Scientist: A proline in a target loop sits against three of our nanobody's tryptophans. The target is a peptidase A2 domain-containing protein from Halanaerobiaceae: MTFKIQIKDNLPFVQMKVQYKDKEKMLKNVLVDTGSASSILKGELVREIGIKPEPEDILGSVRGVGGSEFVYIKRVDLLSIGDIIVDDFKIDVGEMDYGFDIDAIIGMDFLQKTGAIIDLHNCSISR

The starting nanobody, numbered sequentially rather than by an antibody scheme, is: EVQLVESGGGLVQAGGSLRLSCVASGINSGLNGAAWYRQPPGNERDWVATIIGGGTYYADSVKGRFTVSRDNAKNTLYLQMNSLEPEDTATYYCWDWNRKIWGQGTLVTVSS

Predicted complex (target, then binder):
């Protein structure tokens, strides 16, 4: 099945569901970014479903074209963009204070694992 | 041997402010990943704030009122607590992520 990409400020955005333990949240402004090696959630938003730094969490950093950001790493139960689904996925969590409205970035780790096909001409994503 | 010692706790009226300190001894590489946790009376230890590199992260209940910072020259982590509420009453603990050690805690009591 195909799902719509919304172009905002010339960048491709989707909606994505995240499940953590027995809670879930729909993230509305998720940037699709093939230039990012890893996917990252905005910590402020996912705290609502109990995602927070725990003593056992591993610290890391993520590097993109615009620089690097320090993060903590969580394992979420599910990420989905429609029927493009990954279970038991390690994902970074950071402040993501970039000066514009963004809830998450899905990067190459998610895209390669799911086999996602990005059609920028038709503004759609599928598997 | 690395030890963390918290200080600055005490009794304060609601609306007041306190500054907590956590001094790390026996280290020579600073507190690159460190956090404050708190344990309210009769409850589990819960996350308050984290500093990792130059980034800071806050629990929703303290965002805008609390500020975490550090001075690596003094091997000290700080928590500035403003607009304190009775719900902030807890023993506050310092956590060092890299060395996986806790401090002994400092009690903060906020009276109404």

Colleague: That is target Pro55, with Leu59 and Phe70 on nearby strands. Every structure and binding effect here is a computed estimate, not a measurement.

Scientist: What does leucine in place of Trp95, in the binder's CDR3, do?

Colleague: Predicted affinity is lower. Leucine still meets target Pro55, but probably covers it less well than a broad ring. The start remains the running best.

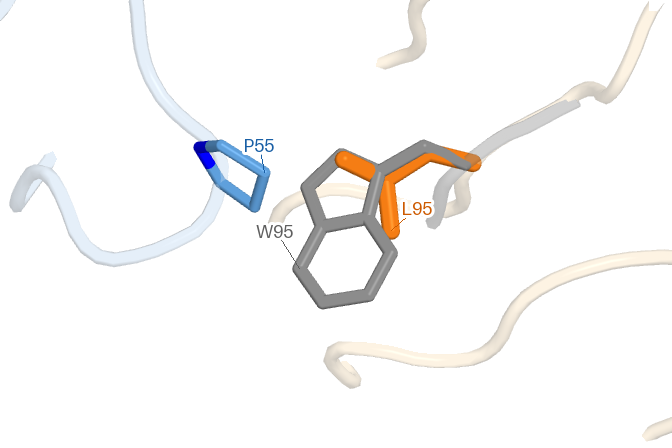
Leucine in place of Trp95 near Pro55, with the old side chain gray, the new one orange and the target blue. Here and below, any dashes link polar atoms that lie close in one sampled model; the text goes by what most predictions agree on, which may be fewer bonds.

Scientist: And arginine in place of Trp97, also in CDR3?

Colleague: It scores far below the start. Tryptophan lies against target Pro53, Pro55 and Leu59 and hydrogen-bonds to the backbone of Pro55 and Asp57. Arginine yields no reliable binding arrangement, perhaps because its charge suits this nonpolar patch poorly.

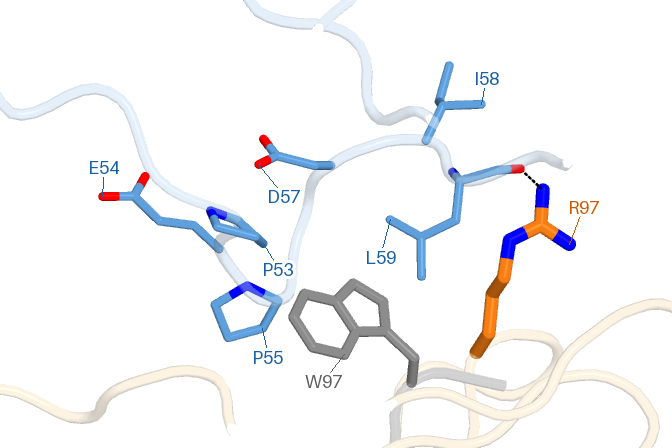
Arginine in place of Trp97, with target Pro53, Pro55, Asp57 and Leu59.

Scientist: Proline in place of Ser29 in CDR1, with tyrosine in place of Trp97?

Colleague: That is expected to be a stronger binder, and becomes the running best. Tyrosine keeps a ring against target Pro55 and Leu59, while binder Trp95 gains a hydrogen bond to Pro55's backbone. Position 29 makes no consistent contact either way, but neither change can take sole credit.

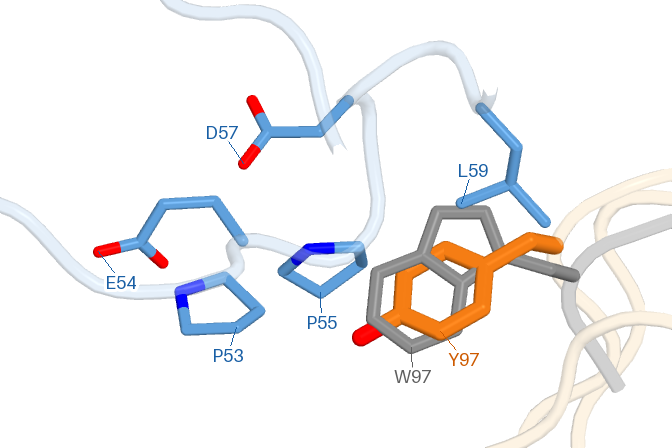
Tyrosine in place of Trp97, with target Pro53, Pro55 and Leu59.

Scientist: What about proline in place of Gly33, in CDR1?

Colleague: It scores level with the running best, so glycine stays. Proline presses on target Leu59, which glycine only grazes, but losses elsewhere, including hydrogen bonds to target Arg47 and Pro55, may offset that.

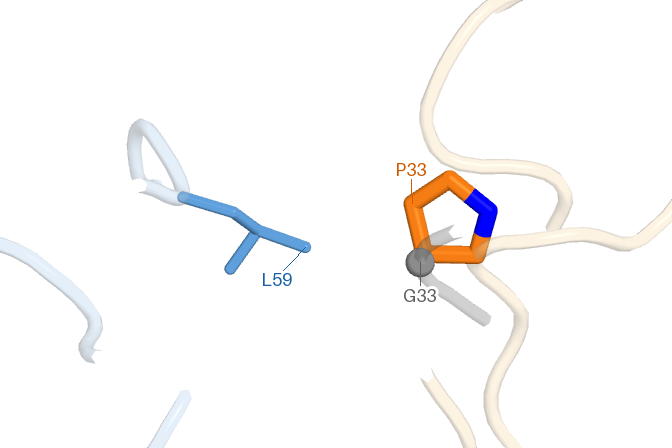
Proline in place of Gly33, with target Leu59.

Scientist: Tyrosine in place of Thr50, in CDR2?

Colleague: The change is expected to reduce affinity, and is dropped. Threonine rests on target Pro53, whereas tyrosine merely brushes target Tyr72. Binder Tyr57 also loses its hydrogen bond to target Phe70, suggesting the bulk disturbs neighbours.

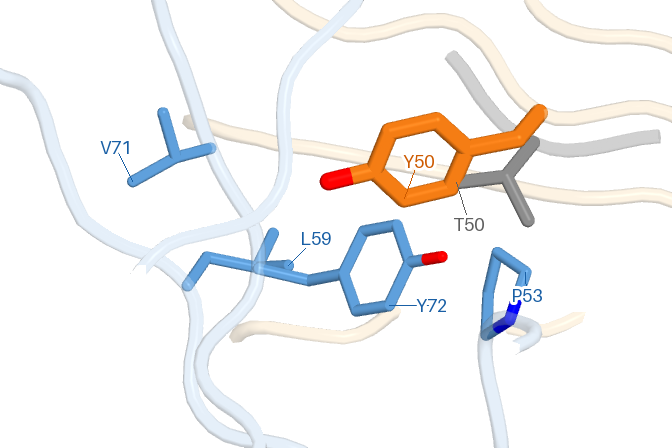
Tyrosine in place of Thr50, with target Pro53 and Tyr72.

Scientist: How does phenylalanine in place of Tyr57, in CDR2, fare?

Colleague: Predicted affinity is much higher, making this the running best. The ring still lies against target Tyr72, Gly94 and Glu95, without the hydrogen bond to Phe70's backbone. Perhaps stripping water from the hydroxyl costs more than that bond repays.

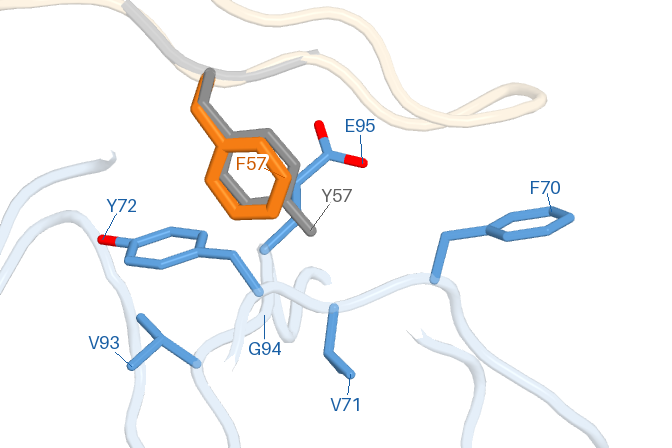
Phenylalanine in place of Tyr57, with target Phe70, Tyr72, Gly94 and Glu95.

Scientist: Tyrosine in place of Gly53 in CDR2, plus asparagine in place of Tyr97?

Colleague: The pair is far inferior by the score. Binder Tyr53 gains packing against target Phe70, and Asn97 hydrogen-bonds to target Asp57's backbone, but leaves Pro55. Losing that ring contact may matter, though either change could be responsible.

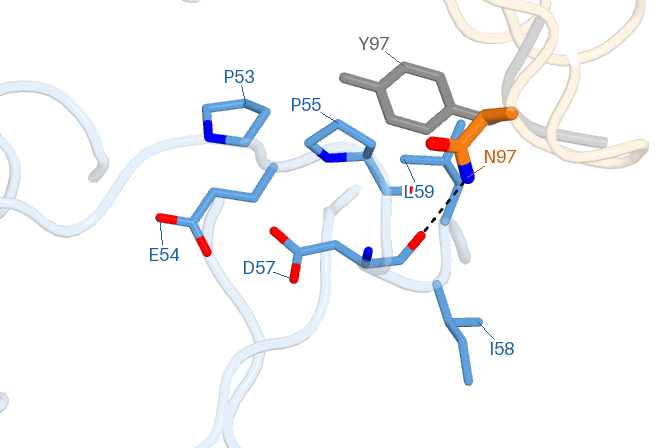
Asparagine in place of Tyr97, with target Pro55, Asp57 and Leu59.

Scientist: Isoleucine in place of Thr56, in CDR2?

Colleague: Predicted affinity is about the same, so threonine stays. Its backbone hydrogen bond to target Glu95 gives way to a glancing contact, suggesting that bond contributes little.

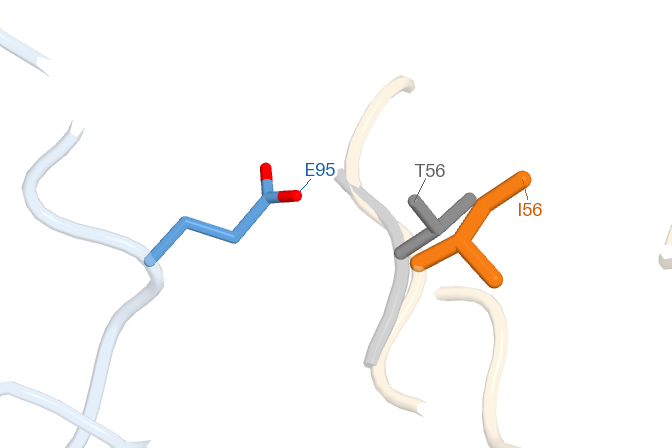
Isoleucine in place of Thr56, with target Glu95.

Scientist: And isoleucine in place of Gly53, with histidine in place of Thr56?

Colleague: This design scores below the running best. Isoleucine settles against target Phe70, while histidine loses the bond to Glu95. Since losing that bond seems harmless in the previous design, the contacts don't explain the decline.

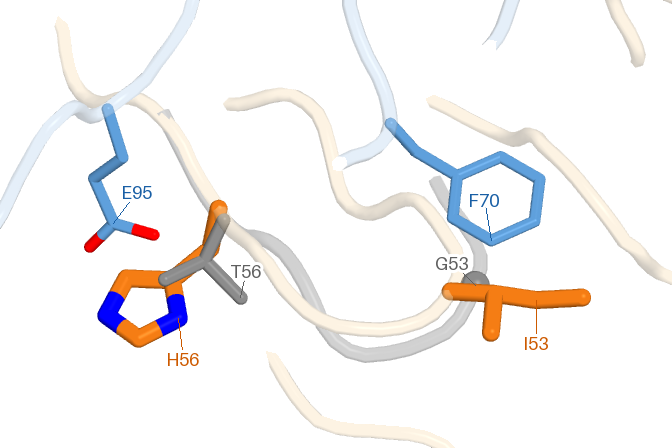
Isoleucine in place of Gly53 and histidine in place of Thr56, with target Phe70 and Glu95.

Scientist: Phenylalanine in place of Tyr58, in CDR2?

Colleague: A weaker binder is expected, so tyrosine stays. The binder's backbone here loses its hydrogen bond to target Arg47. The missing hydroxyl doesn't make that bond, so the effect may be indirect, through a small shift.

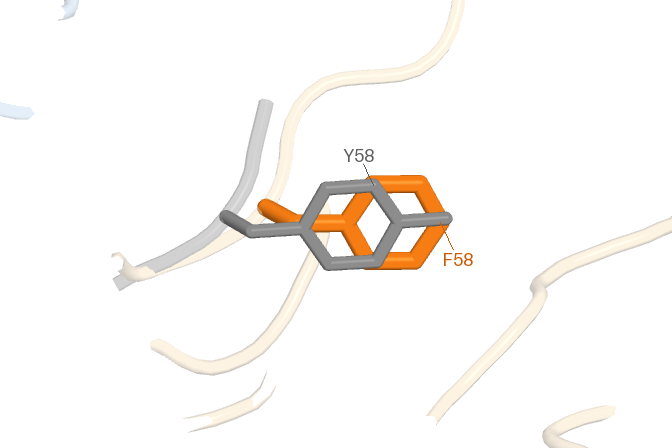
Phenylalanine in place of Tyr58, with no target residue near enough to draw.

Scientist: Tyrosine in place of Gly53, now with glutamate in place of Tyr97?

Colleague: Predicted affinity is much lower. Binder Tyr53 again meets target Phe70, but glutamate keeps only Leu59, and binder Tyr37 and Thr50 lose their contacts with target Pro53. An acid near target Glu54 and Asp57 may be unwelcome, though the changes can't be separated.

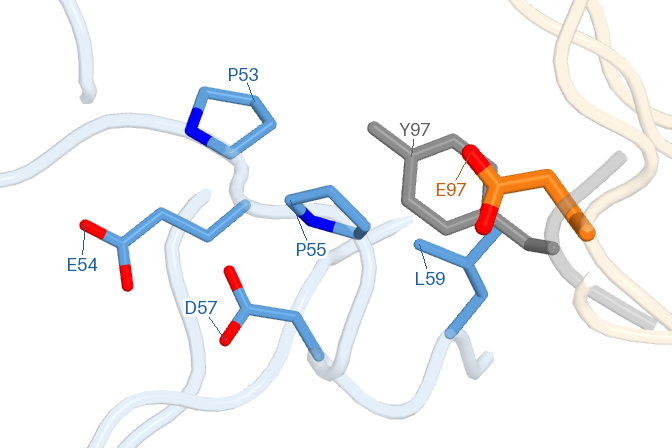
Glutamate in place of Tyr97, with target Glu54, Pro55, Asp57 and Leu59.

Scientist: What about serine in place of Tyr97, alone?

Colleague: It scores far below the running best. Serine misses target Pro55 and hardly reaches Leu59, and binder Thr50 slips off Pro53. This isolates position 97, and suggests its ring anchors the interface.

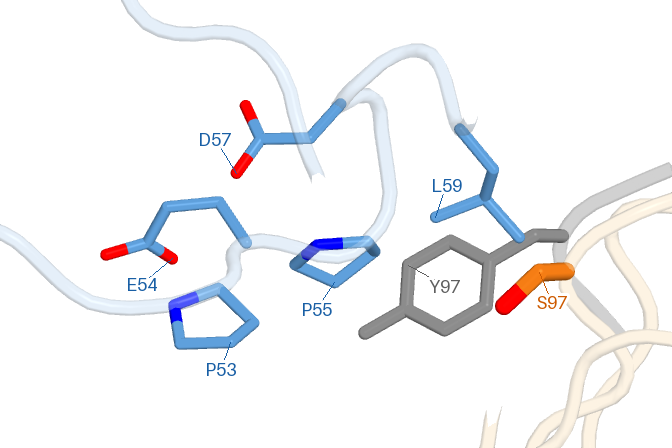
Serine in place of Tyr97, with target Pro53, Pro55 and Leu59.

Scientist: Leucine in place of Gly54, in CDR2?

Colleague: That is expected to enhance affinity, and becomes the running best. Leucine lies against target Phe70, which glycine only skims, probably burying more nonpolar surface. The gain comes despite a lost salt bridge between binder Asp46 and target Lys52.

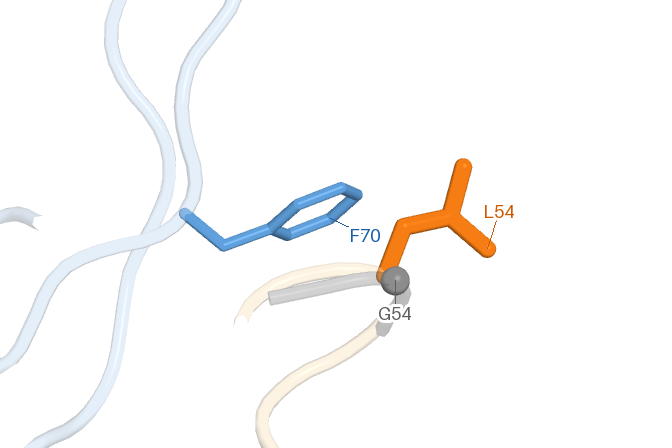
Leucine in place of Gly54, with target Phe70.

Scientist: And tyrosine in place of Phe57?

Colleague: It is inferior by the score, so phenylalanine stays. Tyrosine keeps target Tyr72, reaches Pro53 and hydrogen-bonds to Glu95's backbone, but leaves Gly94, while binder Leu54 comes off Phe70. Again, a hydrogen bond here seems not to pay.

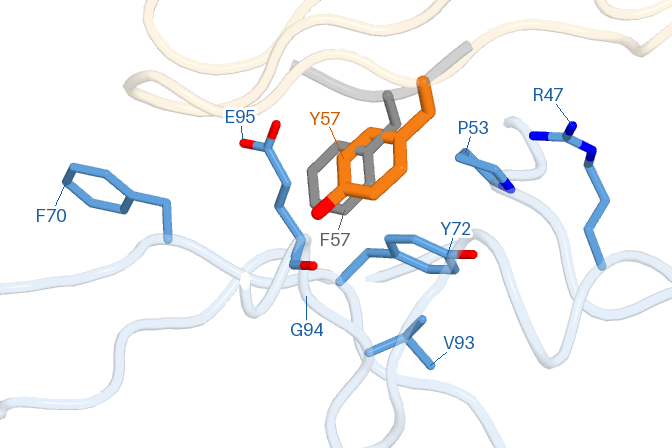
Tyrosine in place of Phe57, with target Pro53, Tyr72, Gly94 and Glu95.

Scientist: Valine in place of Ile52 in CDR2, with alanine in place of Tyr97?

Colleague: This is expected to be a much weaker binder. Valine keeps isoleucine's contacts with target Leu59 and Phe70, but alanine loses Pro55, and binder Leu54 leaves Phe70. The serine result points toward the missing ring, without clearing valine.

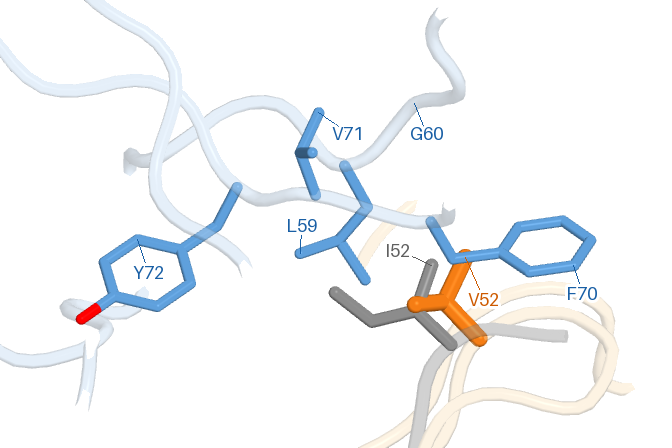
Valine in place of Ile52, with target Leu59 and Phe70.

Scientist: Tryptophan in place of Tyr58?

Colleague: Predicted affinity is essentially unchanged, and tyrosine stays. Unlike phenylalanine, tryptophan preserves the backbone hydrogen bond to target Arg47, and it adds no contact.

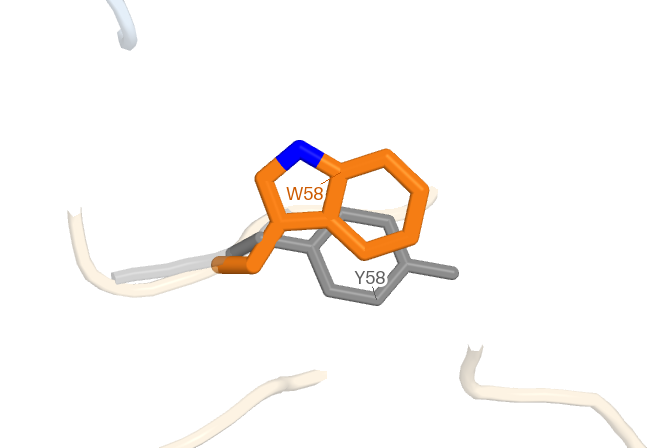
Tryptophan in place of Tyr58, with no target residue near enough to draw.

Scientist: Which design is best overall?

Colleague: The one carrying Pro29, Leu54, Phe57 and Tyr97. It scores far above the start, with a confidently modelled interface: EVQLVESGGGLVQAGGSLRLSCVASGINPGLNGAAWYRQPPGNERDWVATIIGLGTFYADSVKGRFTVSRDNAKNTLYLQMNSLEPEDTATYYCWDYNRKIWGQGTLVTVSS

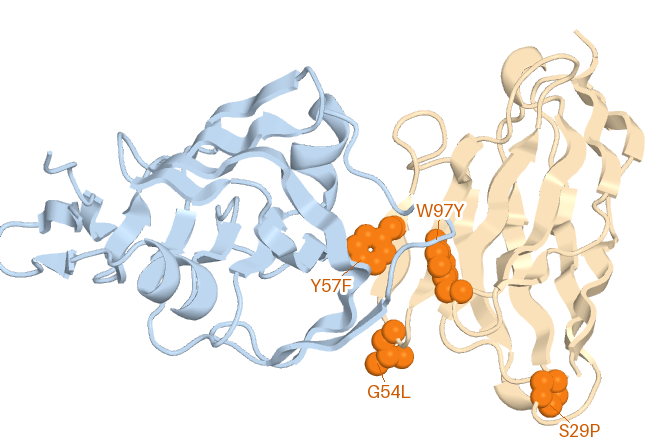
The final complex, with the target pale blue, the binder pale orange and changed side chains as orange spheres.

Scientist: So what does this target want?

Colleague: The predictions favor aromatic rings around target Pro55, from binder Trp95 and Tyr97, supported by framework Tyr37 and Trp102. They favor nonpolar Ile52 and Leu54 against target Phe70, a hydroxyl-free Phe57 against Tyr72, and compact Thr50 on Pro53. Tyrosine or tryptophan suits position 58, and binder Asp60 and Lys63, never varied, pair with target Arg47 and Glu44.

They disfavor small or charged side chains at binder position 97, leucine at 95, tyrosine at 50 and phenylalanine at 58. Every design replacing binder Gly53 also scores lower, though always alongside another change.